The target is the bacterial flavoprotein WrbA.

Target sequence: MSPAKTLLIVYHSQSGNTERLARCVAEGASEAEGVSVRCLRAFDAGVDDLARCDGLLLGTPENFGTMSGALKDFFDRTFYPLEGQLTGLPYAVFVSAGNDGTNAVREIGRIANGYGWREVAPACIARGEVTETHLGECRDLGRAMAEGLAMGVF

Starting binder sequence: QVFNFRRFTDSERRREVYLFFWRAIRRGIRRMRRNGIRDKEEQRRILAAFIERYRPLIDYLLDLARR

Structure prediction before any mutation:
Amino acid sequence: MSPAKTLLIVYHSQSGNTERLARCVAEGASEAEGVSVRCLRAFDAGVDDLARCDGLLLGTPENFGTMSGALKDFFDRTFYPLEGQLTGLPYAVFVSAGNDGTNAVREIGRIANGYGWREVAPACIARGEVTETHLGECRDLGRAMAEGLAMGVF
Amino acid sequence: QVFNFRRFTDSERRREVYLFFWRAIRRGIRRMRRNGIRDKEEQRRILAAFIERYRPLIDYLLDLARR
């Protein structure tokens, strides 16, 4: 059993925009020592991955005003098997969107409340074309999340 | 930044505490980047100092949230 904390990144990407954000989140998180970083597409992540993590980052495009179907499917597959077992899990969200993204964050937040997770950082929303500024913000999100886990403050 | 504890629920107080802490860590990371601090041990010392500076406050606020 490793003493290192595990940060799980679960994301879906349609056009590649969210994947670009997720890569930078993972890169930033990997700069921190003492944290094992796992980055999985939503369809590849499941109950065992979620049950073993110490922190969670969730990534999705906002399509039609909500999260991707793949991320919703991840929640549908993991909620009841783990109900009541993840209270207090620190999480944060990153979103790629055309011009908004706030509803995807809100909908994820409703589901996260059902698990009892705790939002520890503001959502990172990349509106429009993904820019270097967006990528830098996601890199900062990933590193700050990982550093907080490693030092025991989340 | 001043918290008004009478206006927070327990959940809101915890959330604000974590968000406050998150901002401190991010500020430390950005400060190290702006100042060109690349040495990993120095970075770790700086971040640890930021975190430990806030740990007593976080513990105090979380204790208040349980009352």

All structures and outcomes described here are computed predictions that have not been checked by experiment.

## R30F

In the binder's first helix, R30 forms a salt bridge with target D140. What does the swap R30F do?

Predicted binding is reduced. F30 finds no lasting partner, and the loss of the charge pair is the likely cost. The parent sequence, meaning the best design so far, changes only when a mutant improves on it.

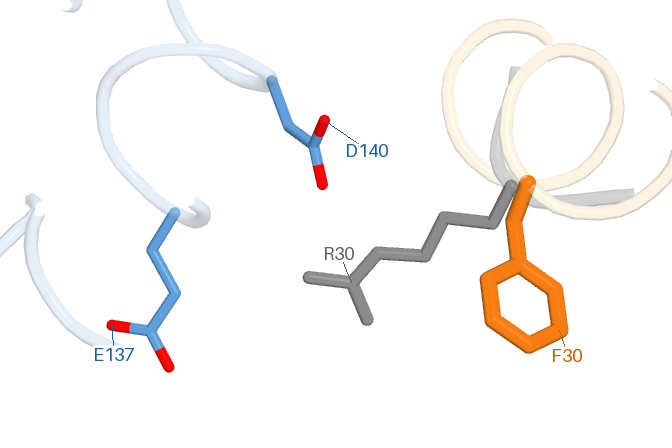
R30F near target E137 and D140, with the old side chain gray, the new one orange and target residues blue. Throughout, dashed lines are the polar contacts of just the one model drawn; some don't hold up in repeat predictions, and the text doesn't count them.

## I51Y

I51, in the binder's second helix, rests against target M151 and V153. How does I51Y fare?

The swap is predicted to be neutral and is not kept. Y51 retains both contacts and adds a hydrogen bond to the M151 backbone, while binder F21 reaches target F154. These additions bring no evident net gain.

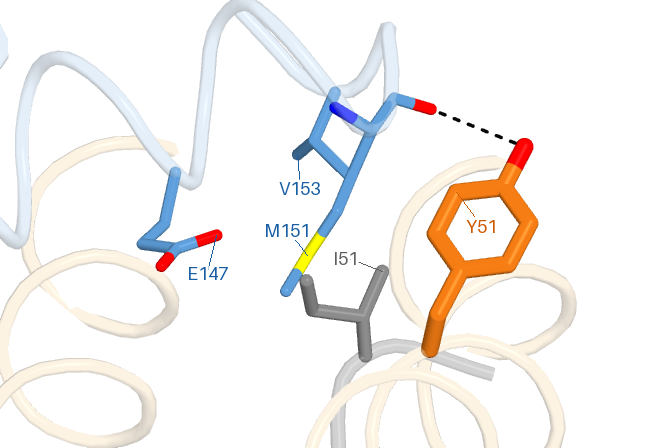
I51Y beside target E147, M151 and V153.

## Y60R

What comes of Y60R, at a second-helix position with no steady target contact?

This mutant is superior by the score and becomes the parent sequence. R60 makes no steady contact either, so the interface does not explain the gain.

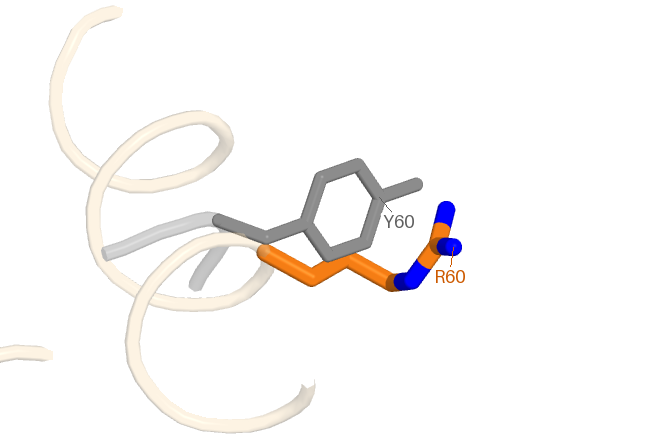
Y60R, with the old binder laid onto the new pose and no target residue close enough to draw.

## I29K

First-helix I29 lies against target R143 and A144. What happens with I29K?

It is predicted to be strongly deleterious, and the binder can no longer be placed on the target with confidence. Lysine probably removes useful hydrophobic packing while bringing a positive charge close to R143.

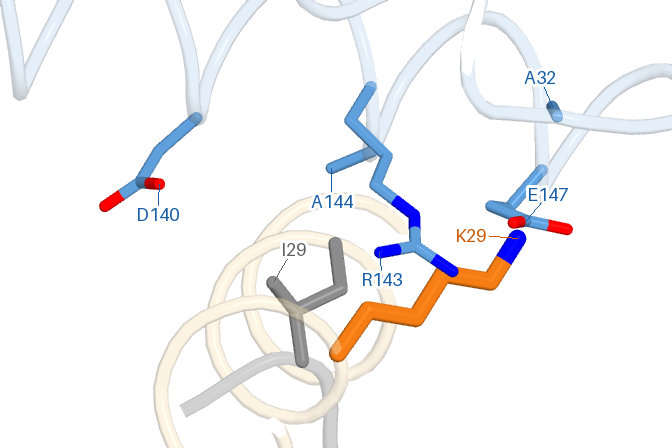
I29K laid onto the parent's pose, among target A32, D140, R143, A144 and E147.

## Q43N

Q43, in the second helix, hydrogen-bonds to target R143. What is the effect of Q43N, which shortens the side chain by one carbon?

Predicted binding is greatly reduced, and no reliable bound arrangement emerges. The amide's geometry may matter, but without a trustworthy structure the cause remains unclear.

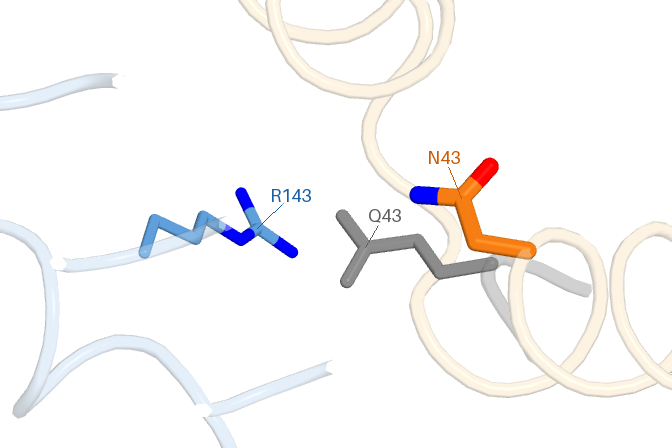
Q43N laid onto the parent's pose, next to target R143.

## W22F, I25L and I29L

Along the first helix, binder W22 covers target A121, P122, L141 and A144. Binder I25 meets target A144 and F154, and binder I29 meets target R143 and A144. How do W22F, I25L and I29L perform together?

Predicted binding is improved, and all three swaps enter the parent sequence. F22 keeps the tryptophan's partners and adds F154, L25 holds only A144, and L29 keeps both neighbors. Elsewhere, binder R26 reaches target D140 and binder R55 bonds to the target M151 backbone, while binder K40 and L47 lose contacts. The new side chains may fit this largely nonpolar patch better, though none can be credited alone.

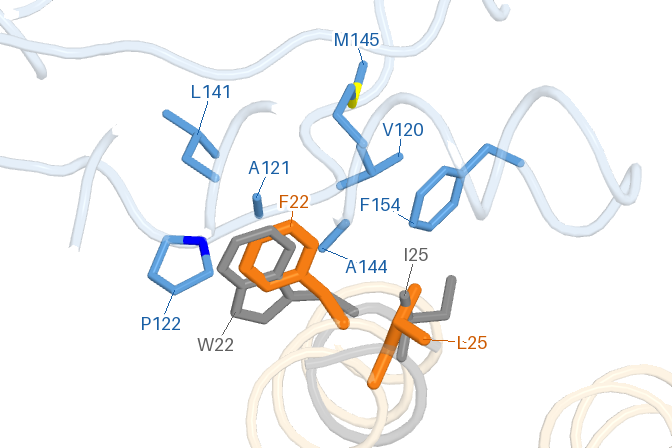
W22F and I25L against target V120, A121, P122, L141, A144, M145 and F154.

## R14N

First-helix R14 sits near another positive charge, target R118. What follows from R14N?

The mutant is inferior by the score. N14 has no steady contact, and packing shifts elsewhere, with gains at binder L25, L47 and I51 and losses at R15 and F21. Removing a like charge might have been expected to help, and the contacts offer no clear explanation.

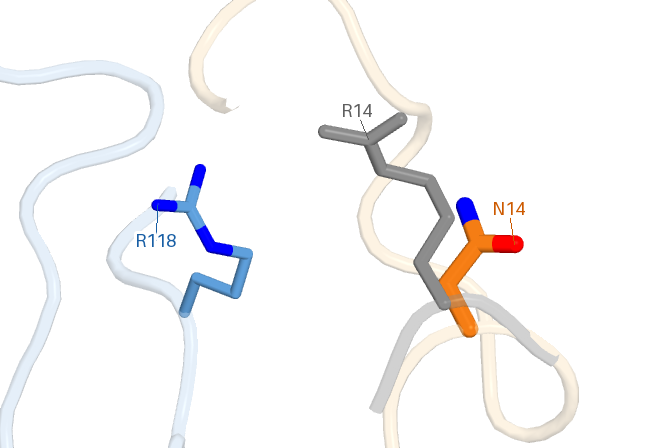
R14N near target R118.

## R23S, Q43N and L47M

First-helix R23 grazes target P122. On the second helix, Q43 bonds to target R143 and L47 leans on target E147. What do R23S, Q43N and L47M do in combination?

They are predicted to be highly deleterious, leaving the binder's position uncertain. Q43N did the same alone and could account for the result, so little can be learned about the other swaps.

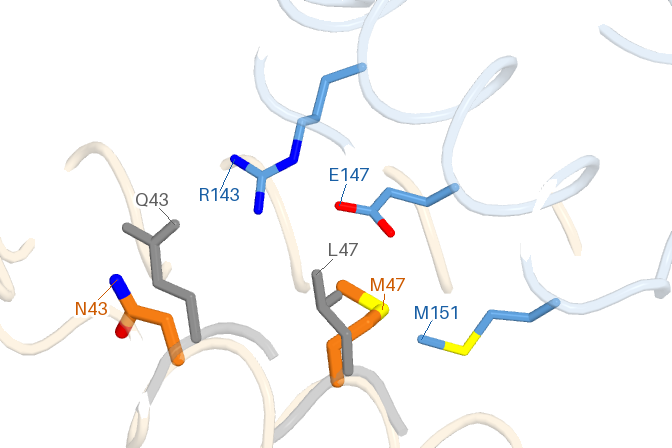
L47M and Q43N laid onto the parent's pose, with target R143, E147 and M151.

## Y18F, L29R and I58V

First-helix Y18 contacts target R118, V120 and F154, binder L29 contacts target R143 and A144, and second-helix I58 just brushes target V153. How does a mutant with Y18F, L29R and I58V compare?

It is far inferior by the score and yields no dependable complex. No swap is isolated here, but L29R is a plausible suspect because, like I29K, it puts a positive charge beside target R143.

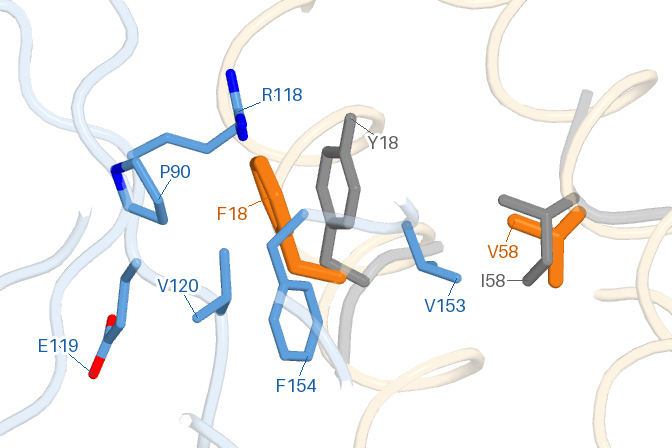
Y18F and I58V laid onto the parent's pose, near target R118, V120, V153 and F154.

## R15Y

First-helix R15 lies along target E119 and forms a salt bridge with it. What does R15Y change?

Predicted binding is sharply reduced. Y15 still touches E119 but cannot pair with its charge, which suggests that the salt bridge matters more than contact alone. Packing also shifts elsewhere, with binder F21 leaving target F154 and binder L25 leaving target A144.

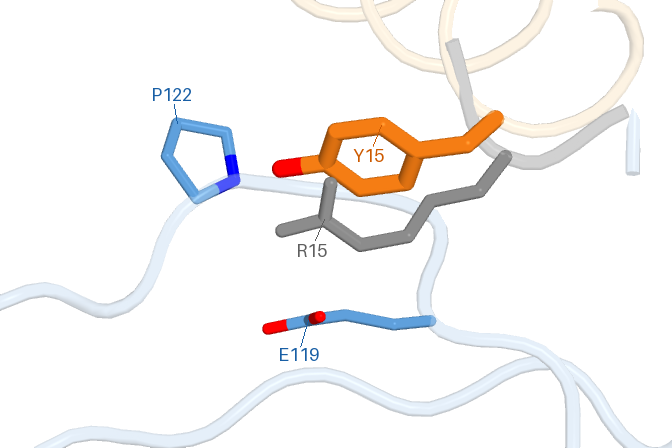
R15Y beside target E119 and P122.

## R15T, K40R and Q43S

Binder R15 pairs with target E119, second-helix K40 pairs with target E31 near target R143, and binder Q43 bonds to that arginine. What results from R15T, K40R and Q43S?

The combination is predicted to be strongly deleterious. T15 hardly reaches E119, and R40 touches E31 without a salt bridge. The lost charge pairs are a likely cause. S43 keeps the bond to R143, so shortness alone seems not to explain the earlier Q43N result.

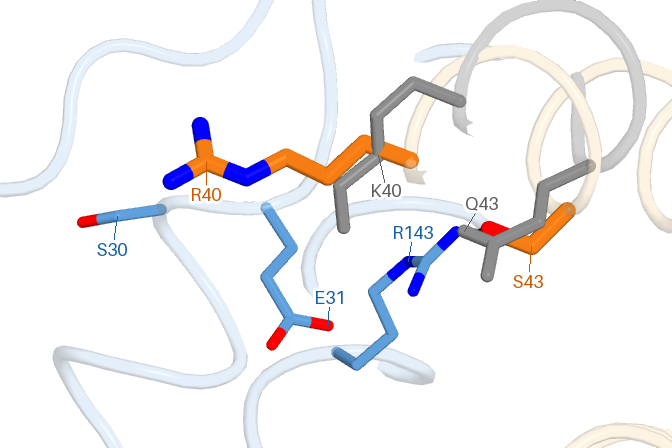
K40R and Q43S with target S30, E31 and R143.

## I51L

In the current parent sequence, I51 rests on target M151. How does its isomer do in I51L?

The swap is predicted to be beneficial and joins the parent sequence. L51 still meets M151, while binder Y18 gains target V153 and binder L25 and L29 gain target E147. Binder R44 loses its packing against target E33. Leucine's shape may let the first helix settle more closely onto the target.

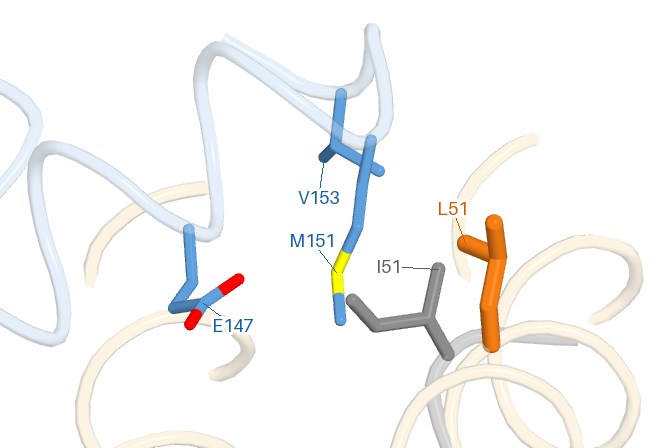
I51L beside target E147, M151 and V153.

## P56V

P56 sits in the second helix without any steady target contact. What is the effect of P56V?

By the score, this mutant is far inferior. V56 also stays off the target, yet binder R15, Y18 and L29 each lose some packing. Proline often bends a helix, so it may set a shape that supports the interface from a distance.

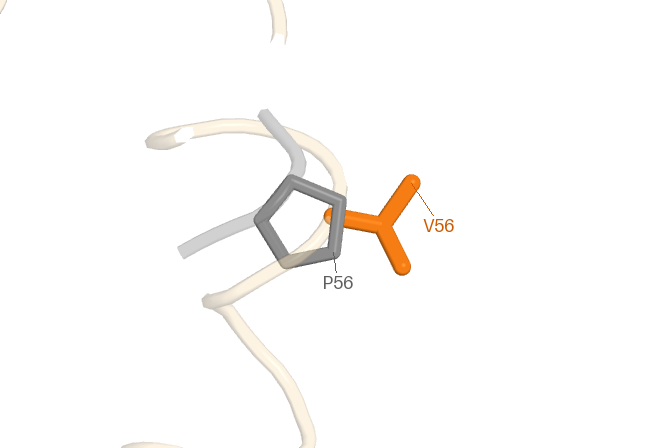
P56V, with no target residue close enough to draw.

## L25M

Binder L25 now nestles against target A144, E147 and M151. What happens with L25M?

Predicted binding is greatly reduced. M25 keeps A144 and E147 but loses M151, and binder L29, R30 and K40 also lose contacts. Longer, more flexible methionine probably fits this spot less well than branched leucine.

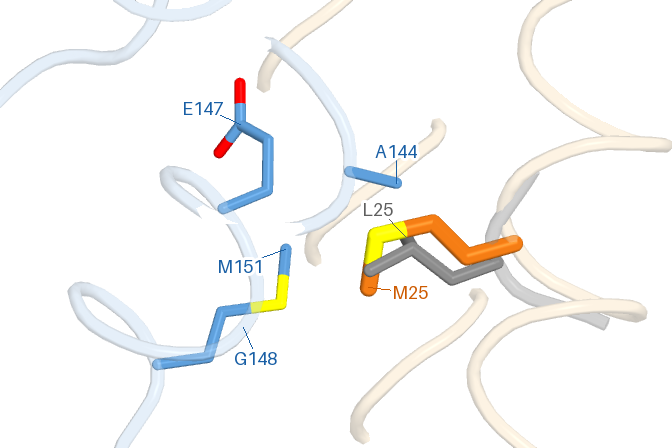
L25M among target A144, E147, G148 and M151.

## V2Y, F3Q and Y18F

Binder loop residues V2 and F3 have no steady target contacts, whereas Y18 touches target R118, V120, V153 and F154. What do V2Y, F3Q and Y18F do?

Predicted binding is essentially unchanged, and the parent sequence stays. F18 keeps all of the tyrosine's partners, suggesting that the hydroxyl is dispensable, unless the loop swaps mask its loss.

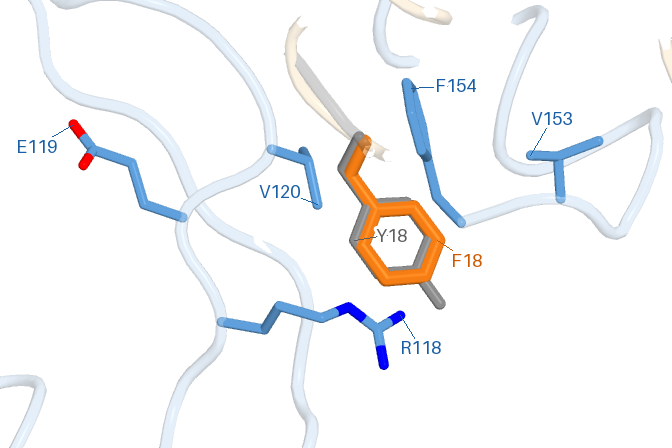
Y18F with target R118, E119, V120, V153 and F154.

## Y18F, L19F and F21Y

Binder Y18 spans target R118, V120, V153 and F154. On the same helix, L19 covers target V120, A121 and P122, and F21 meets target V153 and F154. How do Y18F, L19F and F21Y fare?

Together they are predicted to be deleterious. F18 loses V153, F19 adds target E119, and Y21 keeps its partners. Among other shifts, binder R15 stops packing against E119, perhaps crowded by the ring at position 19, although the swaps cannot be separated.

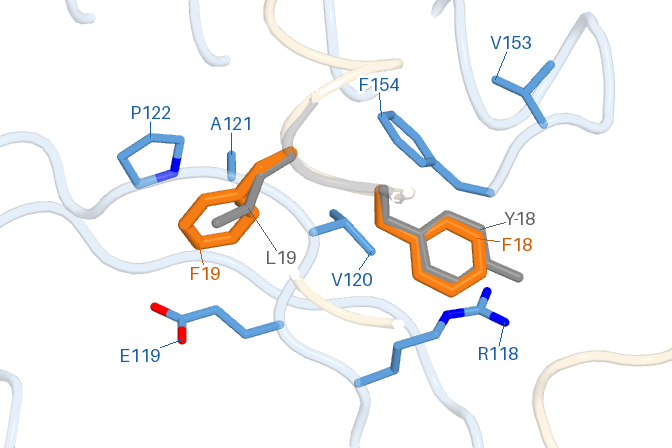
Y18F and L19F against target R118 through P122, V153 and F154.

## Y18L, L19F and A48E

Binder Y18 and L19 cover that same patch around target V120, while second-helix A48 has no steady partner. What about Y18L, L19F and A48E?

This mutant is inferior by the score. L18 loses target V153, F19 again reaches target E119, and E48 stays free. Binder R15 again loses its packing against E119, which fits crowding by F19 without proving it.

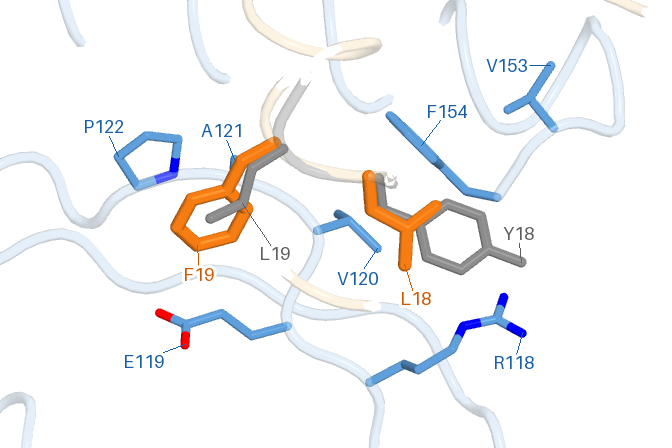
Y18L and L19F against target R118 through P122, V153 and F154.

## L19A

Binder L19 lies across target V120, A121 and P122. What does a smaller side chain do in L19A?

Predicted binding is reduced. A19 reaches only P122, and binder Y18 loses target V153. Alanine is probably too small to cover this nonpolar stretch.

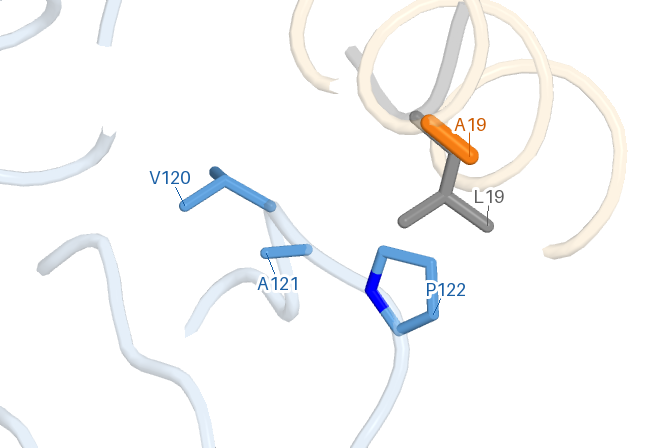
L19A beside target V120, A121 and P122.

## F50M

Second-helix F50 presses against target M151. How does F50M compare?

The swap is predicted to be deleterious. M50 makes no lasting target contact, and packing rearranges along the first helix. The broad, rigid ring likely holds M151 better than a flexible chain does.

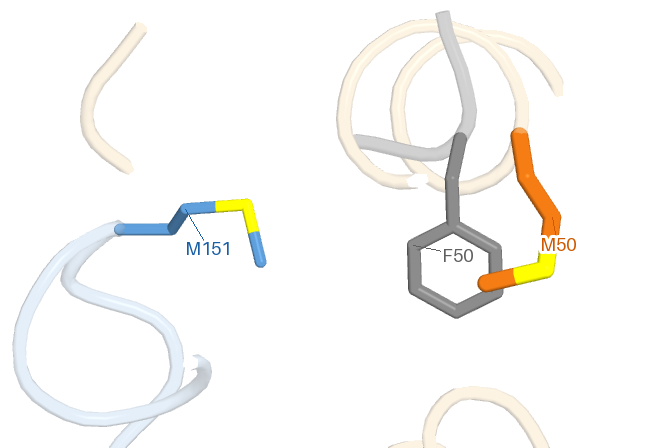
F50M near target M151.

## The resulting design

The best design carries W22F, I25L, I29L, I51L and Y60R. It is far superior to the start by the score, and its interface is predicted with confidence.

Final binder sequence: QVFNFRRFTDSERRREVYLFFFRALRRGLRRMRRNGIRDKEEQRRILAAFLERYRPLIDRLLDLARR

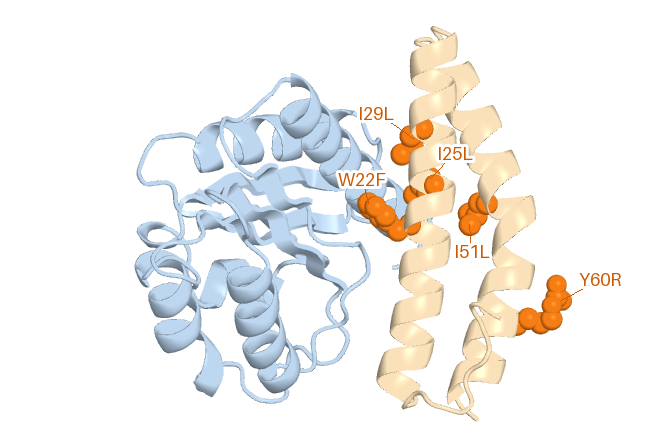
The final complex, with the target pale blue, the binder pale orange and side chains that differ from the start as orange spheres.

## What does WrbA want from a binder?

The predictions favor a closely fitted hydrophobic face on the first helix. Aromatic rings at binder positions 18 and 21 meet target V153 and F154, and leucine at 19 covers target V120 through P122. Phenylalanine at 22 and leucines at 25 and 29, favored as a set, surround target A144. On the second helix, binder L47, F50 and L51 gather around target M151.

Around this core, the predictions favor positive side chains facing the target's acids, especially binder R15 at target E119 and binder R30, alongside R33, at target D140. They also favor glutamine at 43 for target R143 and, away from the interface, proline at 56 and arginine at 60.

The changes predicted to cost most are a positive charge at 29, loss of the salt bridge at 15, methionine at 25, asparagine at 43 and valine at 56. Replacing binder R14 or F50, or shrinking L19, also looks unfavorable, and extra contacts alone do not ensure better predicted binding.